Side-chain replacements in an antibody against a MafI family immunity protein

A tyrosine on a short helix stood out at the largely acidic binding site of the target, a MafI family immunity protein from Pantoea. The binder was an antibody Fv, numbered here sequentially along its heavy and light chains. Every structure and binding effect was computed, and none was measured.

Target sequence: MDINDEIREFGEGLKDRLEPSLVDFALGYLGFSENVVAFETLCDHIADHDVVISKGEYTQVLKIVNDLGLEIDSRYTYINPEK

Starting design: VH: EVQLVQSGAEVKKPGASVKVSCKASGYTFTRSRLYWVRQAPGQGLEWIGEINTRSLFTNFNEKFKSRATLTVDTSTSTAYLELSSLRSEDTAVYYCARRRSLAYWGQGTLVTVSS VL: DIQMTQSPSSLSASVGDRVTITCKASQNVYSRLAWFQQKPGKAPKGLIYSARFLQSGVPSRFSGSGSGTDFTLTISSLQPEDFATYYCQQSRYLPWTFGQGTKVEIK

Structure prediction before any mutation:
Amino acid sequence: MDINDEIREFGEGLKDRLEPSLVDFALGYLGFSENVVAFETLCDHIADHDVVISKGEYTQVLKIVNDLGLEIDSRYTYINPEK
Amino acid sequence: EVQLVQSGAEVKKPGASVKVSCKASGYTFTRSRLYWVRQAPGQGLEWIGEINTRSLFTNFNEKFKSRATLTVDTSTSTAYLELSSLRSEDTAVYYCARRRSLAYWGQGTLVTVSS
Amino acid sequence: DIQMTQSPSSLSASVGDRVTITCKASQNVYSRLAWFQQKPGKAPKGLIYSARFLQSGVPSRFSGSGSGTDFTLTISSLQPEDFATYYCQQSRYLPWTFGQGTKVEIK
Repeated sequence: MDINDEIREFGEGLKDRLEPSLVDFALGYLGFSENVVAFETLCDHIADHDVVISKGEYTQVLKIVNDLGLEIDSRYTYINPEK
Repeated sequence: EVQLVQSGAEVKKPGASVKVSCKASGYTFTRSRLYWVRQAPGQGLEWIGEINTRSLFTNFNEKFKSRATLTVDTSTSTAYLELSSLRSEDTAVYYCARRRSLAYWGQGTLVTVSS
Repeated sequence: DIQMTQSPSSLSASVGDRVTITCKASQNVYSRLAWFQQKPGKAPKGLIYSARFLQSGVPSRFSGSGSGTDFTLTISSLQPEDFATYYCQQSRYLPWTFGQGTKVEIK
């Protein structure tokens, strides 16, 4: 499973708690080879719209951060359901 | 409708403490972080810190960390900022705000510190 | 701390003008940038989150753009109710910091 599929699966799973149009907008960046922008846009929408994610979903976030070669920092730890 | 209603203005002497309240309504209190920001008269905005109303996790601007305490009372949907060892330069309007984007703000609480 | 520098510090414009305000971060804040409007004696009001998304209820004449270190707030056709001070704010690094503000005055 490539990183774009990981990001898409994560984003599609949010549609019951986040306006689907916001998710689709973020995932649209995958069509432009902007996977970091897509993923970070999803994380921004989670934080800015009070979306509570599960521990399993946060594990997906951390895996995607690692697979994108990004540092684990407040950009992503901010949406940790336990912090 | 989302509302953040803050406690009234306070006048304090140097060395005292102040506790500002922020009562939230119109949303599920435990789903959203609350933030505290202040603005000295005629000045810009300064971030104080945040509290996760569910987990009670806090982060602070290091400038305030030794003097600021953030708490919540979920039974009344109210957040509190307590600032101790007040100085004249702490004179400001203190705001609570909701969401990382600071989308919703309380009306502000003027705290005046003078001898 | 991340320094946020706004330009200009103040401006005067007429109703109907296009107004552009810039915000520069001292290091990369990605898209973690918000814009606020504050009128005298009032609490700030959120306009833009994540550099480019309108907050609910904000008129479409407001728009935001940029990423990284350079950001822009644009008012496409200035209205009388738009005179205010505008602030940018970064939320990438603790502590979160605000720009010094840009005062927009109506001629």

That tyrosine, target Y78, was surrounded by heavy R33, Y35, E50 and R100 and light W96. The heavy chain's third binding loop, CDR-H3, presented arginines to target D44, D48 and D50, while the light chain reached from target F25 to R75. Each variant was compared with the parent sequence, the best design up to that point.

1. With S to G at heavy position 101 and R to D at light position 92, predicted binding fell sharply. Heavy S101 had hydrogen-bonded through its backbone to target D48, and light R92 had formed a salt bridge with target D73. The variant could not be placed reliably. Aspartate may have repelled D73, or glycine may have loosened CDR-H3.

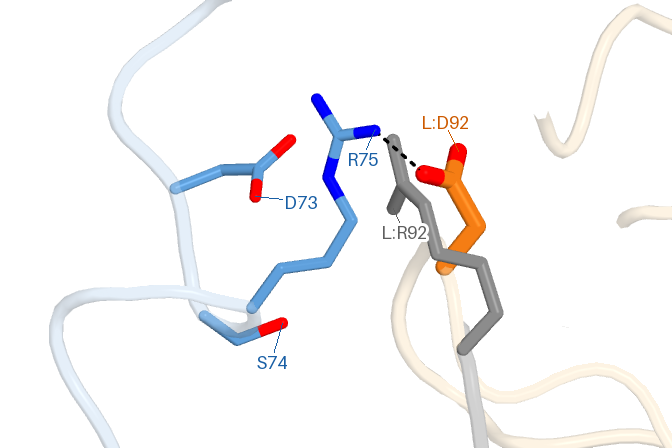
Light R to D at position 92 beside target D73, S74 and R75, with the old side chain gray, the new one orange and target residues blue. Each close-up shows one of several predicted models, with close polar atoms joined by dashes; the discussion ignores those that don't recur across predictions.

2. Scoring F to D at heavy position 57 and R to N at light position 52 suggested much poorer binding. Heavy F57 had rested against target K83, and light R52 had hydrogen-bonded to target Y29 and T41. No dependable complex emerged, perhaps because the shorter side chains could not reach those partners.

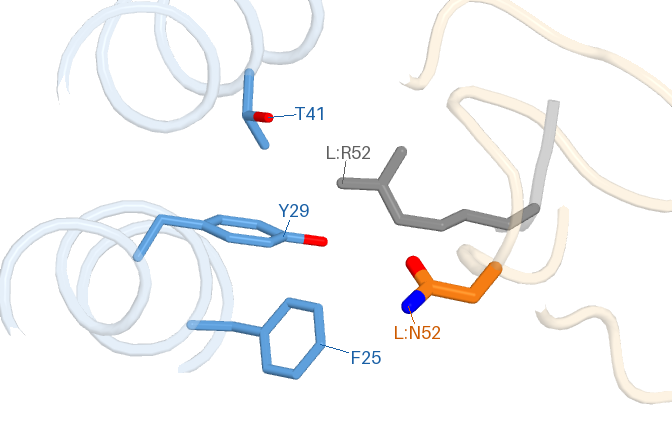
Light R to N at position 52, with target F25, Y29 and T41.

3. In this model, Y to D at heavy position 35 and R to A at light position 32 appeared to leave the binder worse at binding. Heavy D35 lost the tyrosine's hydrogen bond to target Y78. Light A32 gave up a salt bridge to target D44 and only grazed R75. Either loss could have contributed.

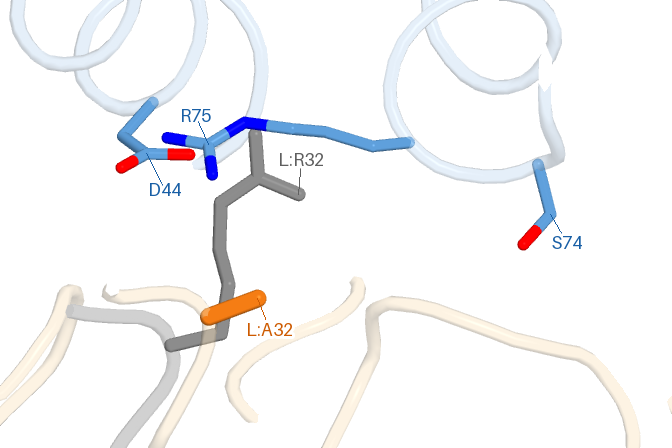
Light R to A at position 32, with target D44, S74 and R75.

4. In silico, R to S at heavy position 100 and F to Y at light position 53 lowered affinity greatly. Heavy R100 had paired with target D44 and D48 and lain against A47 and Y78, which serine lacked the charge and length to do. Light F53 had nestled against target F25, T41 and H45, where a hydroxyl might fit poorly. The variant's position was uncertain, leaving both explanations open.

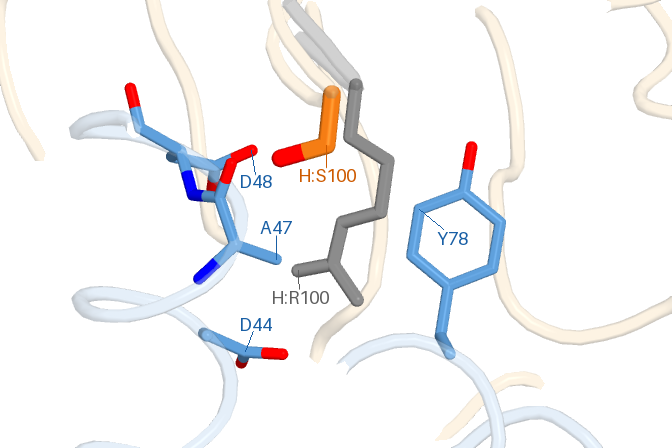
Heavy R to S at position 100, overlaid on the parent complex, with target D44, A47, D48 and Y78.

5. With S to D at light position 31 and R to F at light position 92, the binder was predicted to hold the target more firmly. Light F92 lay against target D73 and R75 and kept the backbone hydrogen bond to S74. Removing the positive charge beside R75 may have outweighed losing the salt bridge to D73. Light D31 traded a hydrogen bond to target D44 for a like-charge approach, which did not explain the gain. This variant became the parent sequence.

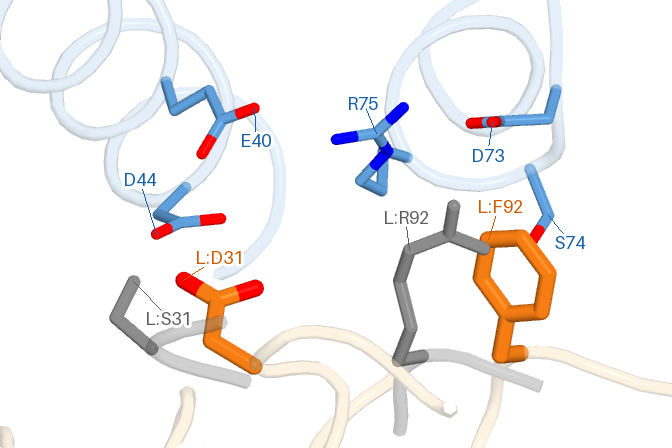
Light R to F at position 92 and S to D at position 31, with target E40, D44, D73, S74 and R75.

6. Y to L at light position 30 and Y to E at light position 49, when placed in the parent sequence, shifted modelled binding very unfavorably. The rings had lain against target R75 and D48, respectively. No reliable arrangement was found, but both aromatic surfaces were gone, and glutamate probably brought a negative charge near D48.

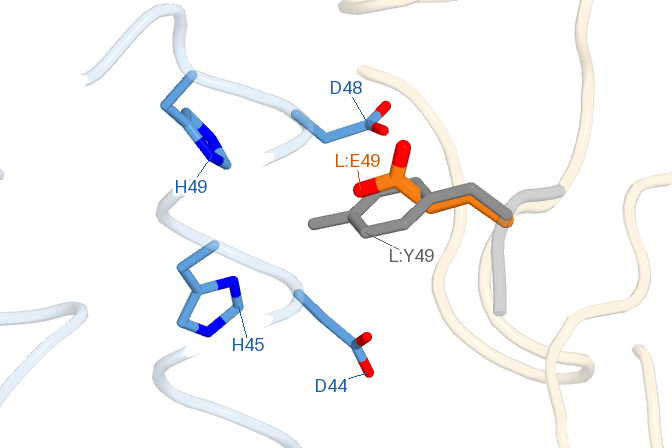
Light Y to E at position 49, overlaid on the parent complex, with target D44, H45, D48 and H49.

7. With Y to R at heavy position 27 and S to D at light position 50, computed binding dropped steeply. The old residues had only brushed target D50 and D44, respectively, so lost contacts explained little, and the variant had no settled placement. Another acid near D44 may have been repulsive, or heavy Y27 may have supported its own loop.

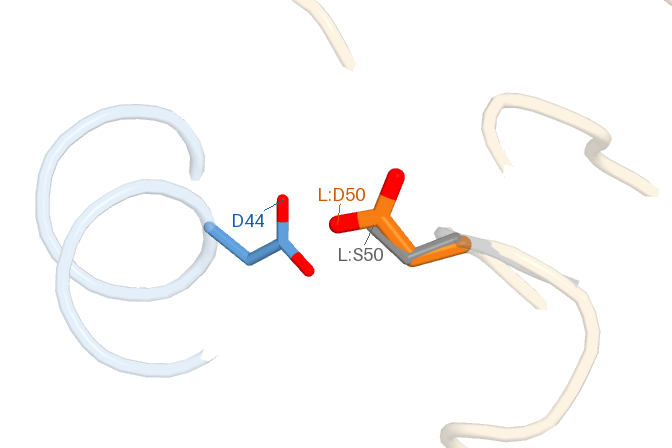
Light S to D at position 50, overlaid on the parent complex, with target D44.

8. Scoring R to K at heavy position 33 and R to L at heavy position 100 suggested far weaker binding. Heavy R33 had hydrogen-bonded to the backbone of target Y78 and K83, a span that lysine's single amino group might not cover. Leucine could not keep heavy R100's salt bridge to target D44. The resulting complex was too uncertain to interpret.

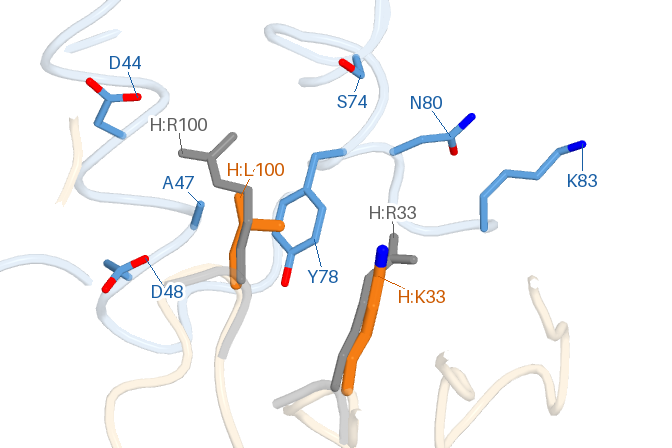
Heavy R to L at position 100 and R to K at position 33, overlaid on the parent complex, with target D44, Y78 and K83 among the residues drawn.

9. In this model, R to Q at heavy position 31 and F to Y at heavy position 57 appeared to make the antibody a better binder. Heavy Q31 still touched target V52 but no longer D50, and heavy Y57 kept a ring against target K83. Elsewhere, heavy R99 settled against target D50 and light R52 hydrogen-bonded to target T41, so the benefit may have been indirect. Both replacements were carried forward.

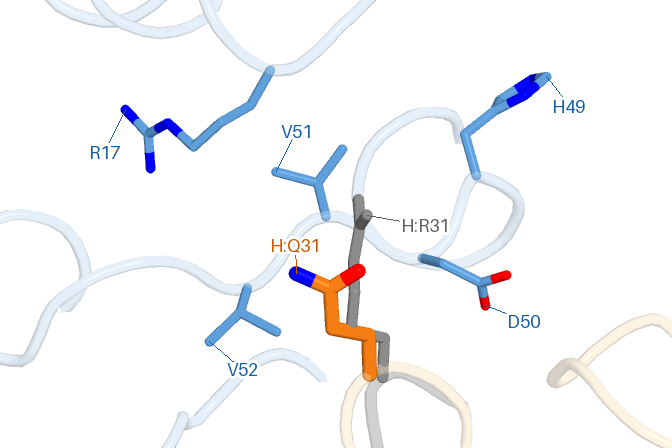
Heavy R to Q at position 31, with target H49, D50 and V52 among the residues drawn.

10. In silico, R to M at heavy position 100 and S to R at light position 50 left affinity about the same. Heavy M100 stayed against target Y78 but lost the salt bridge to D44, while light R50 formed salt bridges with target D44 and D48. The charge may simply have been supplied from the other chain. The parent sequence was retained.

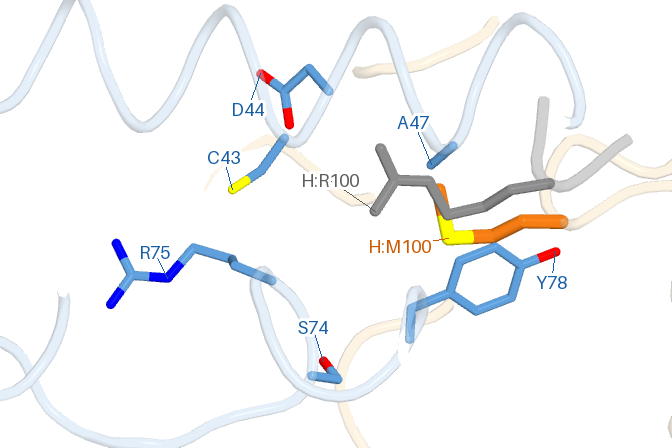
Heavy R to M at position 100, with target D44, A47 and Y78 among the residues drawn.

11. With S to N at heavy position 55 and R to V at light position 32, the binder was expected to grip the target more tightly. Heavy N55, like the serine, only skimmed target P81, E82 and K83. Light V32 lost the salt bridge to target D44 and most contact with R75, while heavy R100 gained contact with target A47. Removing a positive charge near R75 may have helped, although alanine had done so too in variant 3, where heavy Y35 was also lost. This variant became the parent sequence.

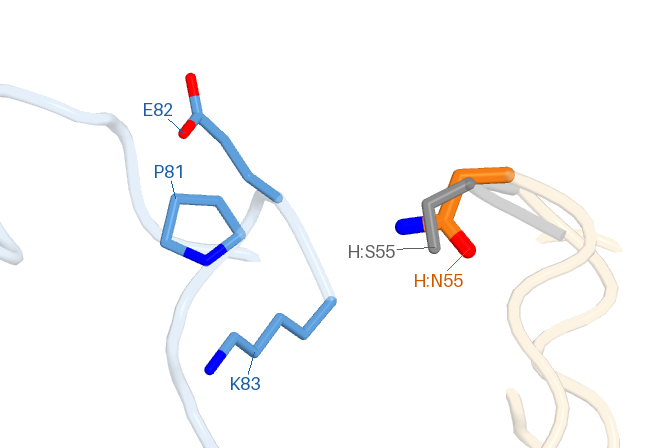
Heavy S to N at position 55, with target P81, E82 and K83.

12. Y to I at light position 30 and Y to F at light position 49, when placed in the parent sequence, moved predicted binding strongly for the worse. Light I30 only grazed target R75 and E40. Light F49 stayed against target D48 but, lacking a hydroxyl, lost the hydrogen bond to H45. Heavy S101's backbone bond to target D48 also disappeared, and a new salt bridge from light D31 to target R75 apparently did not compensate.

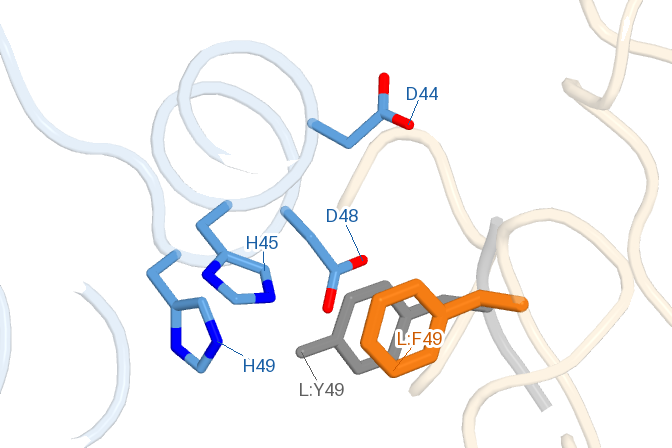
Light Y to F at position 49, with target D44, H45, D48 and H49.

13. With Y to F at heavy position 35 and Y to L at light position 49, modelled binding fell a long way. Heavy F35 could not hydrogen-bond to target Y78, and light L49 touched target H49 instead of H45 and D48. The binder sat differently on the target, suggesting that one or both tyrosines had helped to orient it.

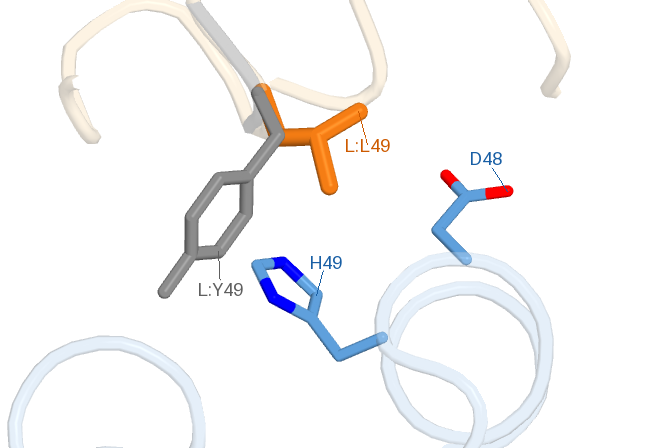
Light Y to L at position 49, with the parent overlaid on the variant's complex and target D48 and H49 drawn.

14. Scoring R to L at heavy position 100 and Y to V at light position 30 suggested a large loss of binding. Leucine removed the charge that had paired with target D44, and valine removed the ring that had lain against target R75. With no trustworthy complex, the two effects could not be separated.

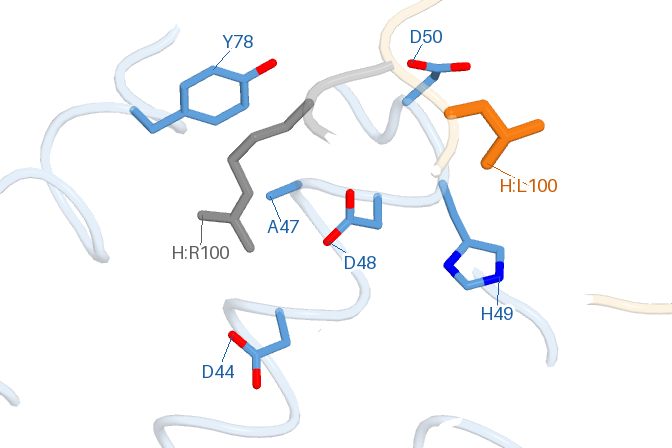
Heavy R to L at position 100, overlaid on the parent complex, with target D44, A47 and Y78 among the residues drawn.

15. In this model, R to K at heavy position 100 and S to R at light position 50 appeared to leave binding much weaker. Heavy R100 had engaged target D44, A47 and Y78, and light S50 had touched D44; the new contacts were unresolved. Light R50 had been tolerated beside methionine, in an earlier parent, so lysine may have fitted Y78 poorly or the neighboring positive charges may have interfered.

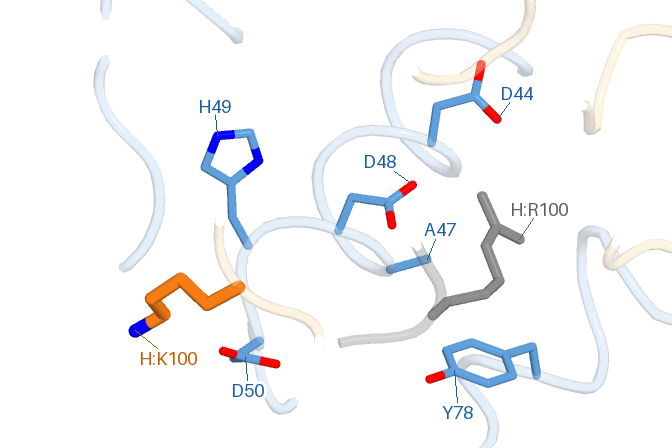
Heavy K in place of R at position 100, overlaid on the parent complex, with target D44, D48 and Y78 among the residues drawn.

Variant 11 was the best overall, with far better predicted binding than the starting design and a confidently modelled interface. It carried heavy Q31, N55 and Y57 and light D31, V32 and F92.

Final design: VH: EVQLVQSGAEVKKPGASVKVSCKASGYTFTQSRLYWVRQAPGQGLEWIGEINTRNLYTNFNEKFKSRATLTVDTSTSTAYLELSSLRSEDTAVYYCARRRSLAYWGQGTLVTVSS VL: DIQMTQSPSSLSASVGDRVTITCKASQNVYDVLAWFQQKPGKAPKGLIYSARFLQSGVPSRFSGSGSGTDFTLTISSLQPEDFATYYCQQSFYLPWTFGQGTKVEIK

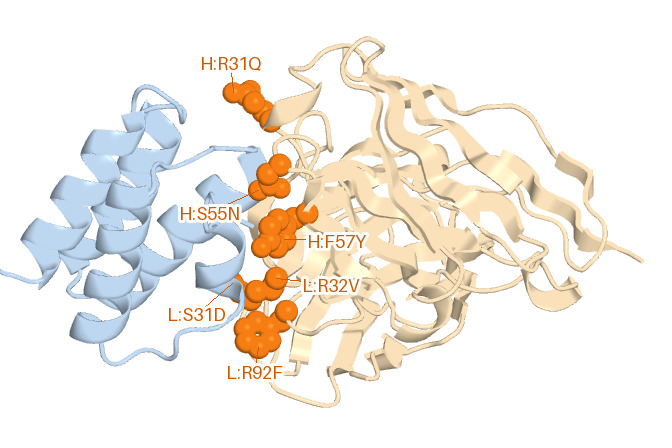
The whole final complex, with the target pale blue, the binder pale orange and side chains differing from the start as orange spheres.

Because replacements came in pairs, preferences at single positions remained inferences. The predictions favored arginines at heavy 98, 99 and 100 facing target D44, D48 and D50, with heavy R33, heavy Y35 and light W96 around target Y78. They also favored keeping light Y49 by target H45 and D48, light R52 by Y29 and T41, light F53 by F25, and a ring at heavy 57 against K83. Near target R75, the preferred set was light Y30 and F92 with an uncharged V32.

The predictions disfavored variants that replaced light Y30, light Y49 or heavy Y35, or that removed heavy R100, except when methionine was paired with light R50. Aspartate at light 50 or 92 and glutamate at light 49 also looked best avoided on this acidic surface, although light D31 was accommodated.